The target is a bacterial 4Fe-4S dicluster domain-containing protein, or one domain of it: MPKIVVQIDHCKGCGMCIDACPQKCIEEDSDVLNKLGYHPAKYKGEGCIGCGICFYTCPEPDAIIVYKKDEVA

The starting binder is an antibody Fv: VH: QVQLVQSGAEVKKPGASVKVSCKASGYTLDGDFINWMRQAPGQGLEWMGWIIFIGGYTKYADKFQGRVTFTLDTSISTAYMELSRLRSDDTAVYYCARQERRRTYFDYWGQGTLVTVSS VL: DVVMTQSPLSLPVTLGQPASISCRSSQSLLYSYGNRYRHWYLQKPGQSPQLLIYKVSNRASGVPDRFSGSGSGTDFTLKISRVEAEDVGVYYCMQGSQYPYTFGQGTKLEIK

Structure prediction before any mutation:
């Protein structure tokens, strides 16, 4: 199953990945303040198709990792 | 060098559609976006949306949602913008511009395509 | 939408003199990260826009060092230390921090 991981302390909370996701599977984690003082994005846990749009949109190169197949658990 | 070349000027009647092409040459890489802007005569710039060069995913500004369609022909590195149900206030110069992946600015612009909508 | 407000809208300048253009965004400083995604374009007469300054203060390739950008929060400034004839045109600020991307109204720089 495709998925994404948001690296919490690299995300600066601009919301662009949320707005760009064609599957709408990313949301703001409004209950978390990361070390930089932002509410990071988070994966909703389902619906990702591995398209990479969130990665290509995000100006922070280390903030989003896209997995086209599940990693070994 | 990256170069964006647009199709020529168009004259249309209200209610028609127009399709503007934007051919990218040079090194438009996977994950780069082609953005579309317009500029009415004597006015400023208005963002219409983007298409990502790989996969053909699009984002449209709400103002144009339902009237504009972006497409790609990757075999000739060409993006298209089609605007339907034209009206006189759609008269503008339409620009395509490259947004390199993970950037938020437009580093290369097409020369512009004048679309005139008149009865 | 983030409204970008430029001042002045018309800027007549004597050759060789400095020029300054202000841009203010309607969004507050709550997201200081987004303030980095402020860019400037120059549209010379009869031409398409060209990137001038990106991420507040970085000059695009080929842009002379007489152009500089600065700012923080909602307030951003483009400065030209000595205006030359080739600097004539309309300057636009842009925010790239949220959709829709928005531009300022433009500042028309002319030689008087």
């Amino acid at each position: 199953m495709p998925k994404i991981v948001v690296q919490i302390d690299h995300c600066k909370g601009c919301g662009m990945c949320i707005d760009a996701c064609p599957q709408k599977c990313i949301e703001e984690d409004s209950d978390v303040l990361n070390k930089l003082g932002y509410h990071p994005a988070k994966y909703k846990g389902e619906g990702c198709i591995g398209c990479g749009i969130c990665f290509y949109t995000c100006p922070e190169p280390d903030a989003i990792i896209v997995y086209k197949k599940d990693e070994v658990a | 060098q990256v170069q964006l070349v647009q199709s020529g000027a168009e004259v249309k009647k209200p209610g028609a559609s127009v399709k503007v092409s934007c051919k990218a040459s040079g090194y438009t890489l996977d994950g780069d976006f082609i953005n579309w802007m317009r500029q009415a005569p004597g006015q400023g710039l208005e963002w219409m949306g983007w298409i990502i060069f790989i996969g053909g995913y699009t984002k449209y500004a709400d103002k144009f949602q339902g009237r504009v369609t972006f497409t790609l022909d990757t075999s000739i590195s060409t993006a298209y913008m089609e605007l339907s149900r034209l009206r006189s206030d759609d008269t503008a110069v339409y620009y395509c511009a490259r947004q390199e992946r993970r950037r938020t600015y437009f580093d290369y612009w097409g020369q512009g395509t004048l679309v005139t909508v008149s009865s | 939408d983030v409204v970008m407000t430029q001042s002045p809208l018309s800027l007549p300048v004597t050759l060789g003199q400095p020029a300054s253009i202000s841009c203010r965004s309607s969004q507050s400083l709550l997201y200081s990260y987004g303030n980095r995604y402020r860019h400037w374009y120059l549209q010379k007469p009869g031409q398409s826009p060209q990137l001038l300054i990106y991420k507040v203060s970085n000059r695009a390739s080929g842009v002379p060092d007489r152009f500089s950008g600065s700012g923080s929060g909602t307030d951003f400034t483009l400065k030209i230390s000595r205006v030359e004839a080739e600097d004539v045109g309309v300057y636009y600020c842009m925010q790239g921090s949220q959709y829709p991307y928005t531009f300022g109204q433009g500042t028309k720089l002319e030689i008087k």

The site combines helical residues, including M16, D19 and F55 to T57, with loops around K12, P22, Y38 and C58 to P61. Target residues carry no prefix, while H: and L: mark the antibody's heavy and light chains, each numbered sequentially. All structures and binding effects here come from computation, not experiment. Each trial mutates the best design so far, called the parent.

What happens if we pair H:F33->W with H:R102->L? The phenylalanine, in CDR-H1, rests against Y56. The arginine, in CDR-H3, lies against F55, Y56 and C58, and its backbone hydrogen-bonds to that of Y56.

Computed binding goes down sharply. The mutant cannot be placed reliably on the target, so we have no new contacts to read. Tryptophan may crowd Y56, or leucine may fit poorly where the long arginine lies.

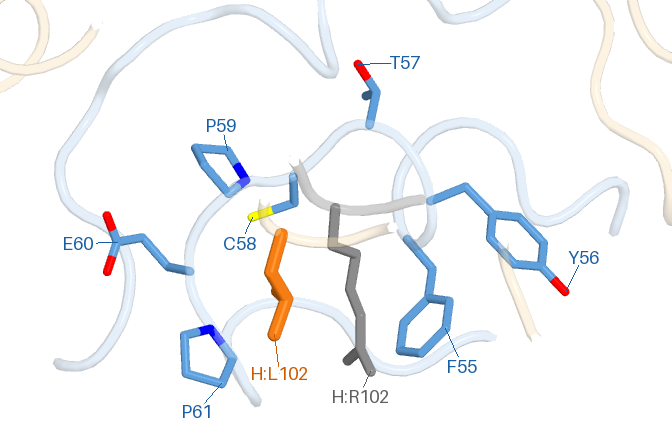
H:R102->L is shown beside target F55 to P61, with the old side chain gray, the new one orange and the target's residues blue. In every panel, a dashed line is a polar contact in that particular model; the text goes by what most predictions agree on, which may be fewer bonds.

How does H:R102->Y fare alongside L:Y33->N? The arginine next to F55, Y56 and C58 now becomes aromatic. The tyrosine, in CDR-L1, touches K12, C14 and Y38, and hydrogen-bonds to Y38 through its backbone.

The pair brings a large predicted loss, again without a trustworthy model of the complex. A rigid ring may be awkward at H:102, and asparagine offers less packing surface than tyrosine, but we cannot separate the effects.

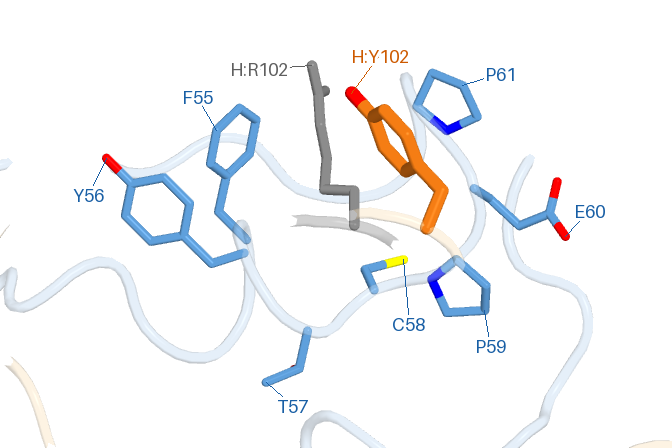
H:R102->Y is shown with the target stretch from F55 to P61.

Suppose we make L:Y31->N, L:Y33->W and L:Y101->L together: what follows? In CDR-L1, L:Y31 only grazes G13, while L:Y33 meets K12, C14 and Y38. In CDR-L3, L:Y101 sits against M16.

Predicted affinity holds about level, and the parent stays. L:W33 keeps the old packing partners and reaches P59, though the hydrogen bond to Y38 disappears. L:N31 just brushes Y38, and L:L101 scarcely reaches M16. Small gains and losses may be cancelling.

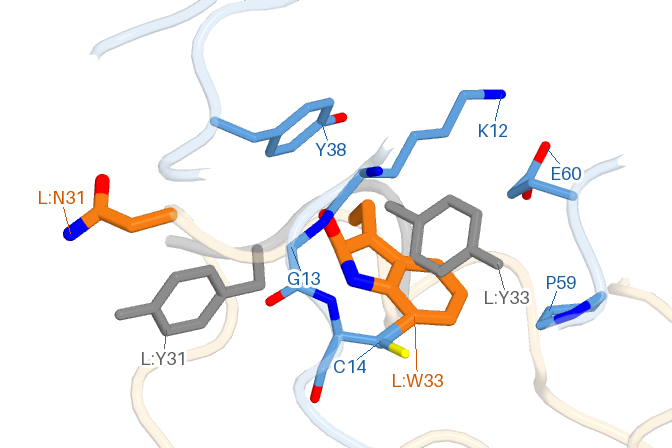
L:Y33->W and L:Y31->N appear near target K12, C14, Y38 and P59.

What about H:R102->H on its own? Recall that the arginine contacts F55, Y56 and C58, with a bond between its backbone and that of Y56.

Predicted affinity increases, and this design becomes the parent. Histidine keeps the backbone bond, nestles against F55, Y56 and P61, and adds hydrogen bonds to the backbone of F55 and C58. Its compact ring carries nitrogens that can donate or accept hydrogen bonds, which probably suits a spot where exposed backbone lies among hydrophobic side chains.

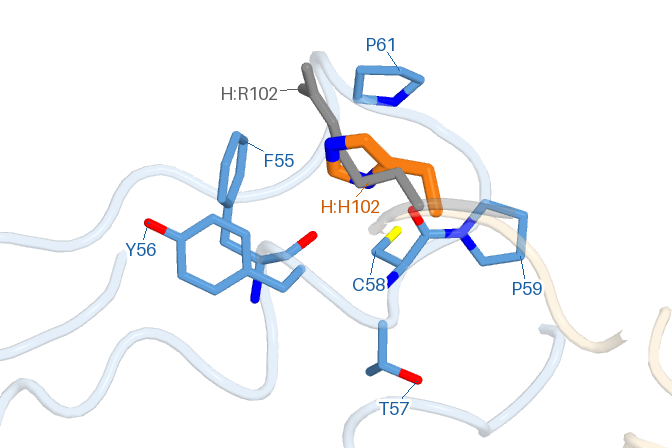
H:R102->H is drawn with target F55, Y56, C58 and P61.

Where do H:G31->N, H:H102->Y and L:Y99->R take us? The CDR-H1 glycine lightly touches Y56, and the histidine makes the bonds just described. L:Y99, in CDR-L3, lies on D19 and A20, with a backbone hydrogen bond to D19.

This combination underperforms badly in silico, and no dependable binding arrangement emerges. Tyrosine is unlikely to reproduce histidine's bonding geometry, and arginine gives up an aromatic face, whatever its attraction to D19. Any of the three mutations could contribute.

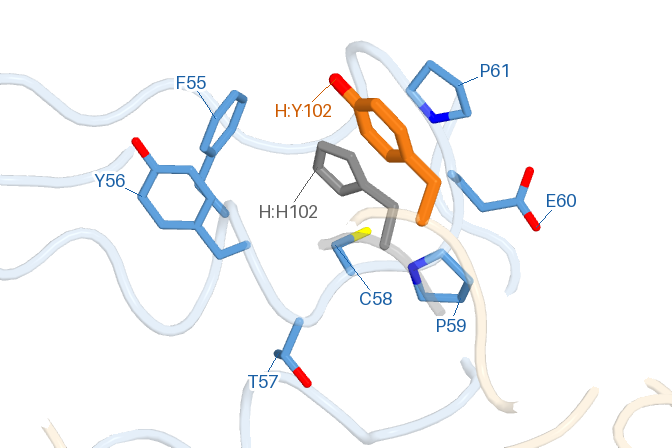
H:H102->Y is shown alongside target F55 through P61.

What if H:G31->N comes instead with L:Y31->N and L:Y33->F? In this parent, the glycine skims Y56, L:Y31 leans on C14 and G15, and L:Y33 contacts K12 and Y38.

Computed binding goes down. Yet H:N31 packs against Y56 and hydrogen-bonds to it, L:N31 meets Y38 and bonds to the backbone of K12 and G13, and L:F33 touches K12, Y38 and E60. These contacts do not explain the loss. Possibly the new bonds fail to repay the cost of stripping water from the amides.

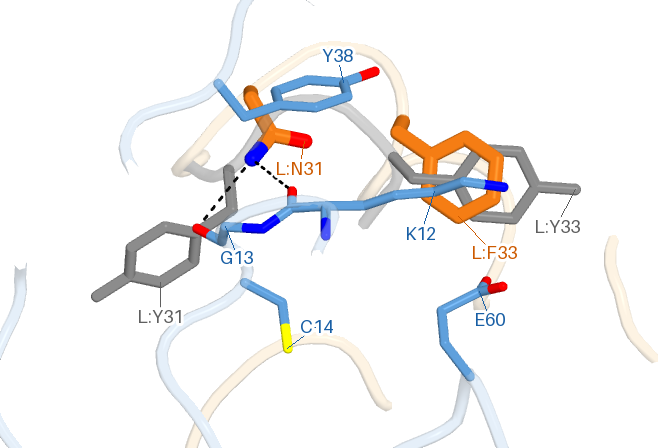
L:Y31->N and L:Y33->F are shown near target K12, G13, Y38 and E60, with the old binder laid onto the new pose.

What does exchanging one ring for another do in H:H102->F? The histidine both packs among F55, Y56 and P61 and bonds to the target's backbone.

Predicted affinity decreases steeply. Phenylalanine preserves those packing partners and the backbone bond with Y56, but the hydrogen bonds to F55 and C58 vanish. Elsewhere, L:R36 comes near the similarly charged K12, H:Y57 leaves I49, and L:Y99 gains a bond to T57. Because this mutation stands alone, it strongly suggests that histidine's polar atoms matter beyond simply supplying a ring.

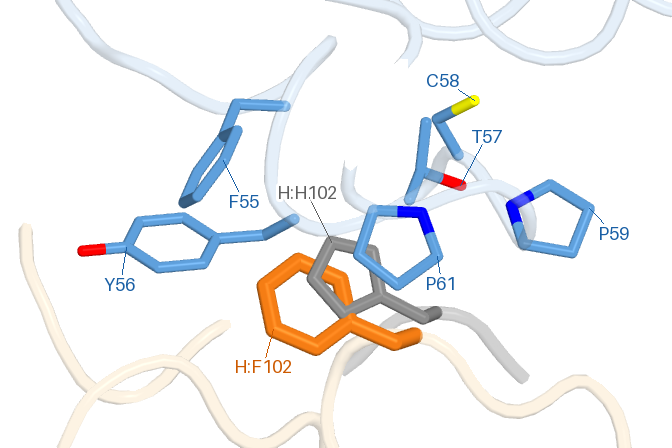
H:H102->F appears among target F55, Y56, C58 and P61.

And next door in CDR-H3, what comes of H:R101->G? This arginine lies against Y56.

The result is a predicted loss. Glycine hardly reaches Y56, and the design falls behind even though L:S32 gains contact with Y38 and L:Y99 bonds to T57. The likely cost is the missing side chain against the target's ring, perhaps along with a floppier loop.

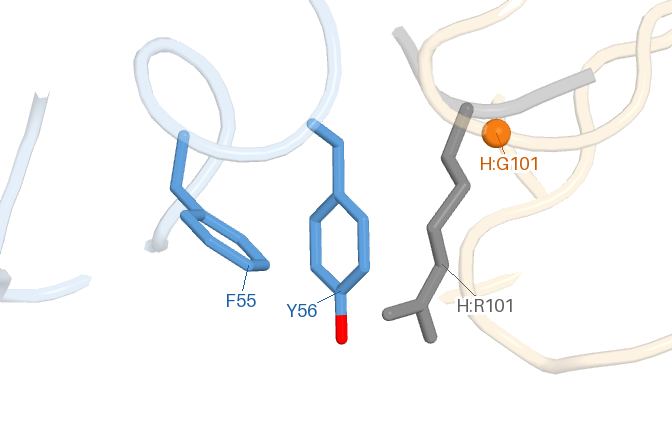
H:R101->G is shown next to target F55 and Y56.

How might H:L29->S and L:Y31->H play out? The leucine, in CDR-H1, makes no lasting contact with the target, while the tyrosine rests on C14 and G15.

The pair outperforms the parent in silico, and both mutations are carried forward. H:S29 remains off the interface, but L:H31 settles against different partners, target L33 and H39, and the backbone of L:Y33 now bonds to that of K12. A better-seated CDR-L1 is a plausible reason, although an indirect effect of the serine cannot be excluded.

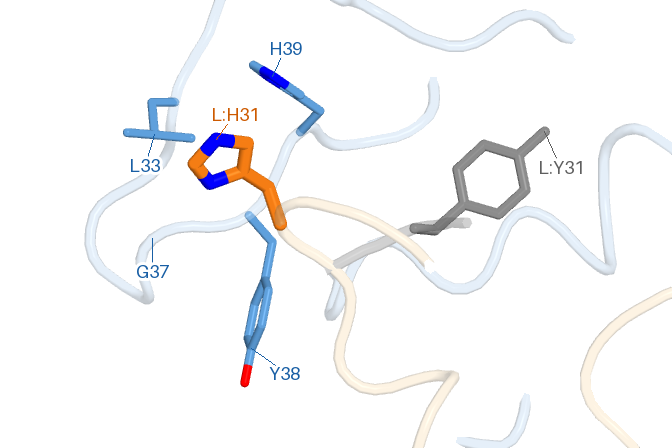
L:Y31->H is drawn with target L33, G37, Y38 and H39, with the old binder superimposed on the new pose.

What would you expect from H:H102->L with L:H31->Q? The first histidine bonds to the backbone of F55, Y56 and C58, and the second touches target L33 and H39.

Computed binding goes far down. H:L102 touches P59 and P61 but makes none of those bonds. L:Q31 contacts G13 and Y38 and bonds to the backbone of G13 and H39. The wider interface shifts too: H:R101 gains F55 and L:Y37 bonds to E60, while H:W50 loses I53, H:Y57 loses I49 and L:S32 loses its bond to G13. Given the phenylalanine result, the missing bonds at H:102 are the leading suspect, though glutamine may share the blame.

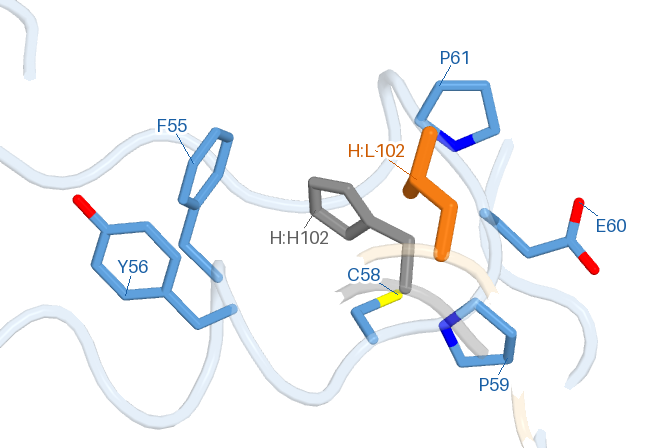
H:H102->L is shown with target F55, Y56, C58, P59 and P61.

What is the effect of H:R103->S? This CDR-H3 arginine has no consistent partner on the target.

Computed binding is essentially unchanged, so the parent is retained. Serine finds no partner either, suggesting that neither length nor charge matters much here.

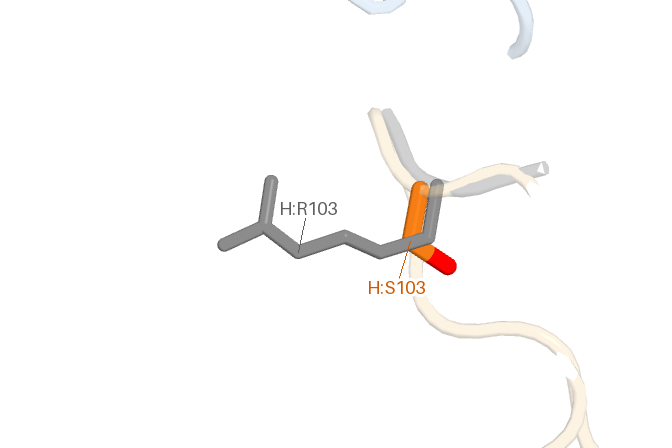
H:R103->S is shown with no target residue near enough to draw.

Now what if H:R103->S joins H:Q99->L and L:G96->W? Neither CDR-H3 residue holds a contact with the target, and the CDR-L3 glycine only brushes M16.

We get a large predicted gain, and all three mutations enter the parent. L:W96 spreads across C14, M16 and P59, and H:T104 also picks up P59, while H:L99 and H:S103 stay out of contact. The broad indole probably fills hydrophobic space that glycine leaves empty. Serine alone changes little, but leucine could help shape CDR-H3, so we cannot assign the gain to tryptophan alone.

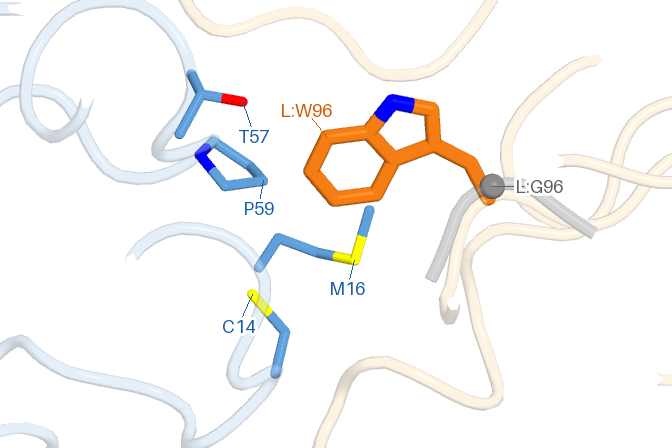
L:G96->W appears with target C14, M16, T57 and P59.

How does the design respond to H:Y57->F and L:Y101->M? The CDR-H2 tyrosine covers P22, I49, C51 and I53, and the light-chain tyrosine contacts M16.

It underperforms by a wide margin in silico. H:F57 keeps the same partners, but L:M101 loses hold of the target. L:W96 also leaves P59, and the bonds from L:S32 to G13 and L:Y33 to K12 disappear. The ring at L:101 may support this parent's light-chain arrangement. Still, leucine there is tolerated in an earlier combination without L:W96, and the missing hydroxyl at H:57 could also matter.

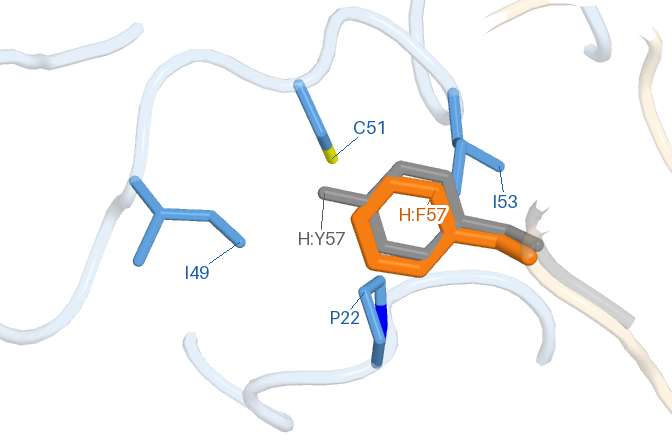
H:Y57->F is drawn beside target P22, I49, C51 and I53.

What do H:S103->Q, L:S32->H and L:Y33->Q add up to? H:S103 has no stable contact, L:S32 bonds to the backbone of G13, and L:Y33 lies on K12 and Y38 while bonding to the K12 backbone.

Predicted affinity stays about where it is, and the mutations are not kept. H:Q103 remains unengaged, L:H32 rests on Y38, and L:Q33 only grazes K12 and Y38. The histidine's packing may offset the lost interactions, though the contacts alone do not settle this.

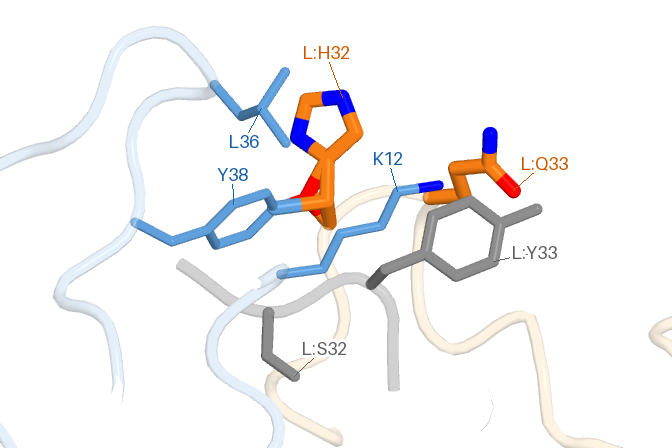
L:Y33->Q and L:S32->H are shown near target K12, L36 and Y38, with the old binder overlaid on the new pose.

What does L:Q98->M do? This CDR-L3 glutamine makes only glancing contact with M16.

Computed binding hardly moves, and the parent stands. Methionine touches M16 just as faintly, so it probably sits too far out for its hydrophobicity to count.

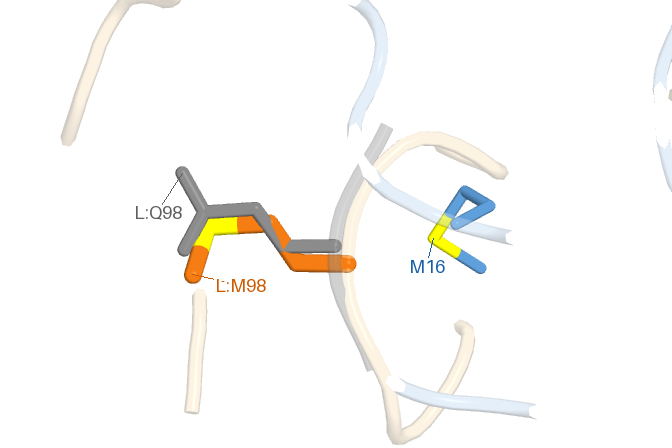
L:Q98->M is shown with target M16.

The best design overall carries H:L29->S, H:Q99->L, H:R102->H, H:R103->S, L:Y31->H and L:G96->W. It far outperforms the starting antibody in silico, and its interface is modelled with confidence.

Its sequence is: VH: QVQLVQSGAEVKKPGASVKVSCKASGYTSDGDFINWMRQAPGQGLEWMGWIIFIGGYTKYADKFQGRVTFTLDTSISTAYMELSRLRSDDTAVYYCARLERHSTYFDYWGQGTLVTVSS VL: DVVMTQSPLSLPVTLGQPASISCRSSQSLLHSYGNRYRHWYLQKPGQSPQLLIYKVSNRASGVPDRFSGSGSGTDFTLKISRVEAEDVGVYYCMQWSQYPYTFGQGTKLEIK

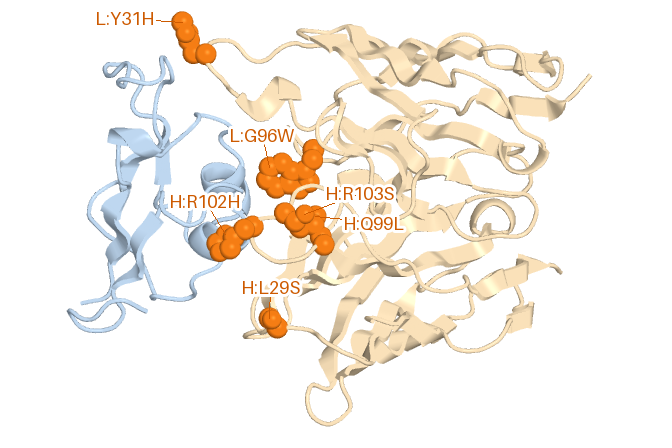
The final complex is shown with the target pale blue, the binder pale orange and the side chains that differ from the start as orange spheres.

So what does this target want from a binder? Most clearly, the predictions favor histidine at H:102, a compact polar ring that packs among F55, Y56 and P61 while bonding to the target's backbone. Around it, they favor keeping a side chain on Y56 at H:101. The best model also has H:F33 against Y56 and H:Y57 over P22, I49, C51 and I53.

On the light chain, the favored design surrounds M16 with aromatics: L:W96, which also reaches C14 and P59, together with L:Y99 and L:Y101. It places L:H31 against target L33 and H39. These preferences are less certain because they come from combined mutations, so H:S29 and H:L99 are worth keeping with them. H:103 and L:98 look permissive, and L:32 and L:33 accept some combinations.

The predictions argue against leucine, phenylalanine or tyrosine at H:102, glycine at H:101, and replacing H:Y57 and L:Y101 together with phenylalanine and methionine. They also caution that adding hydrogen bonds does not by itself raise computed binding.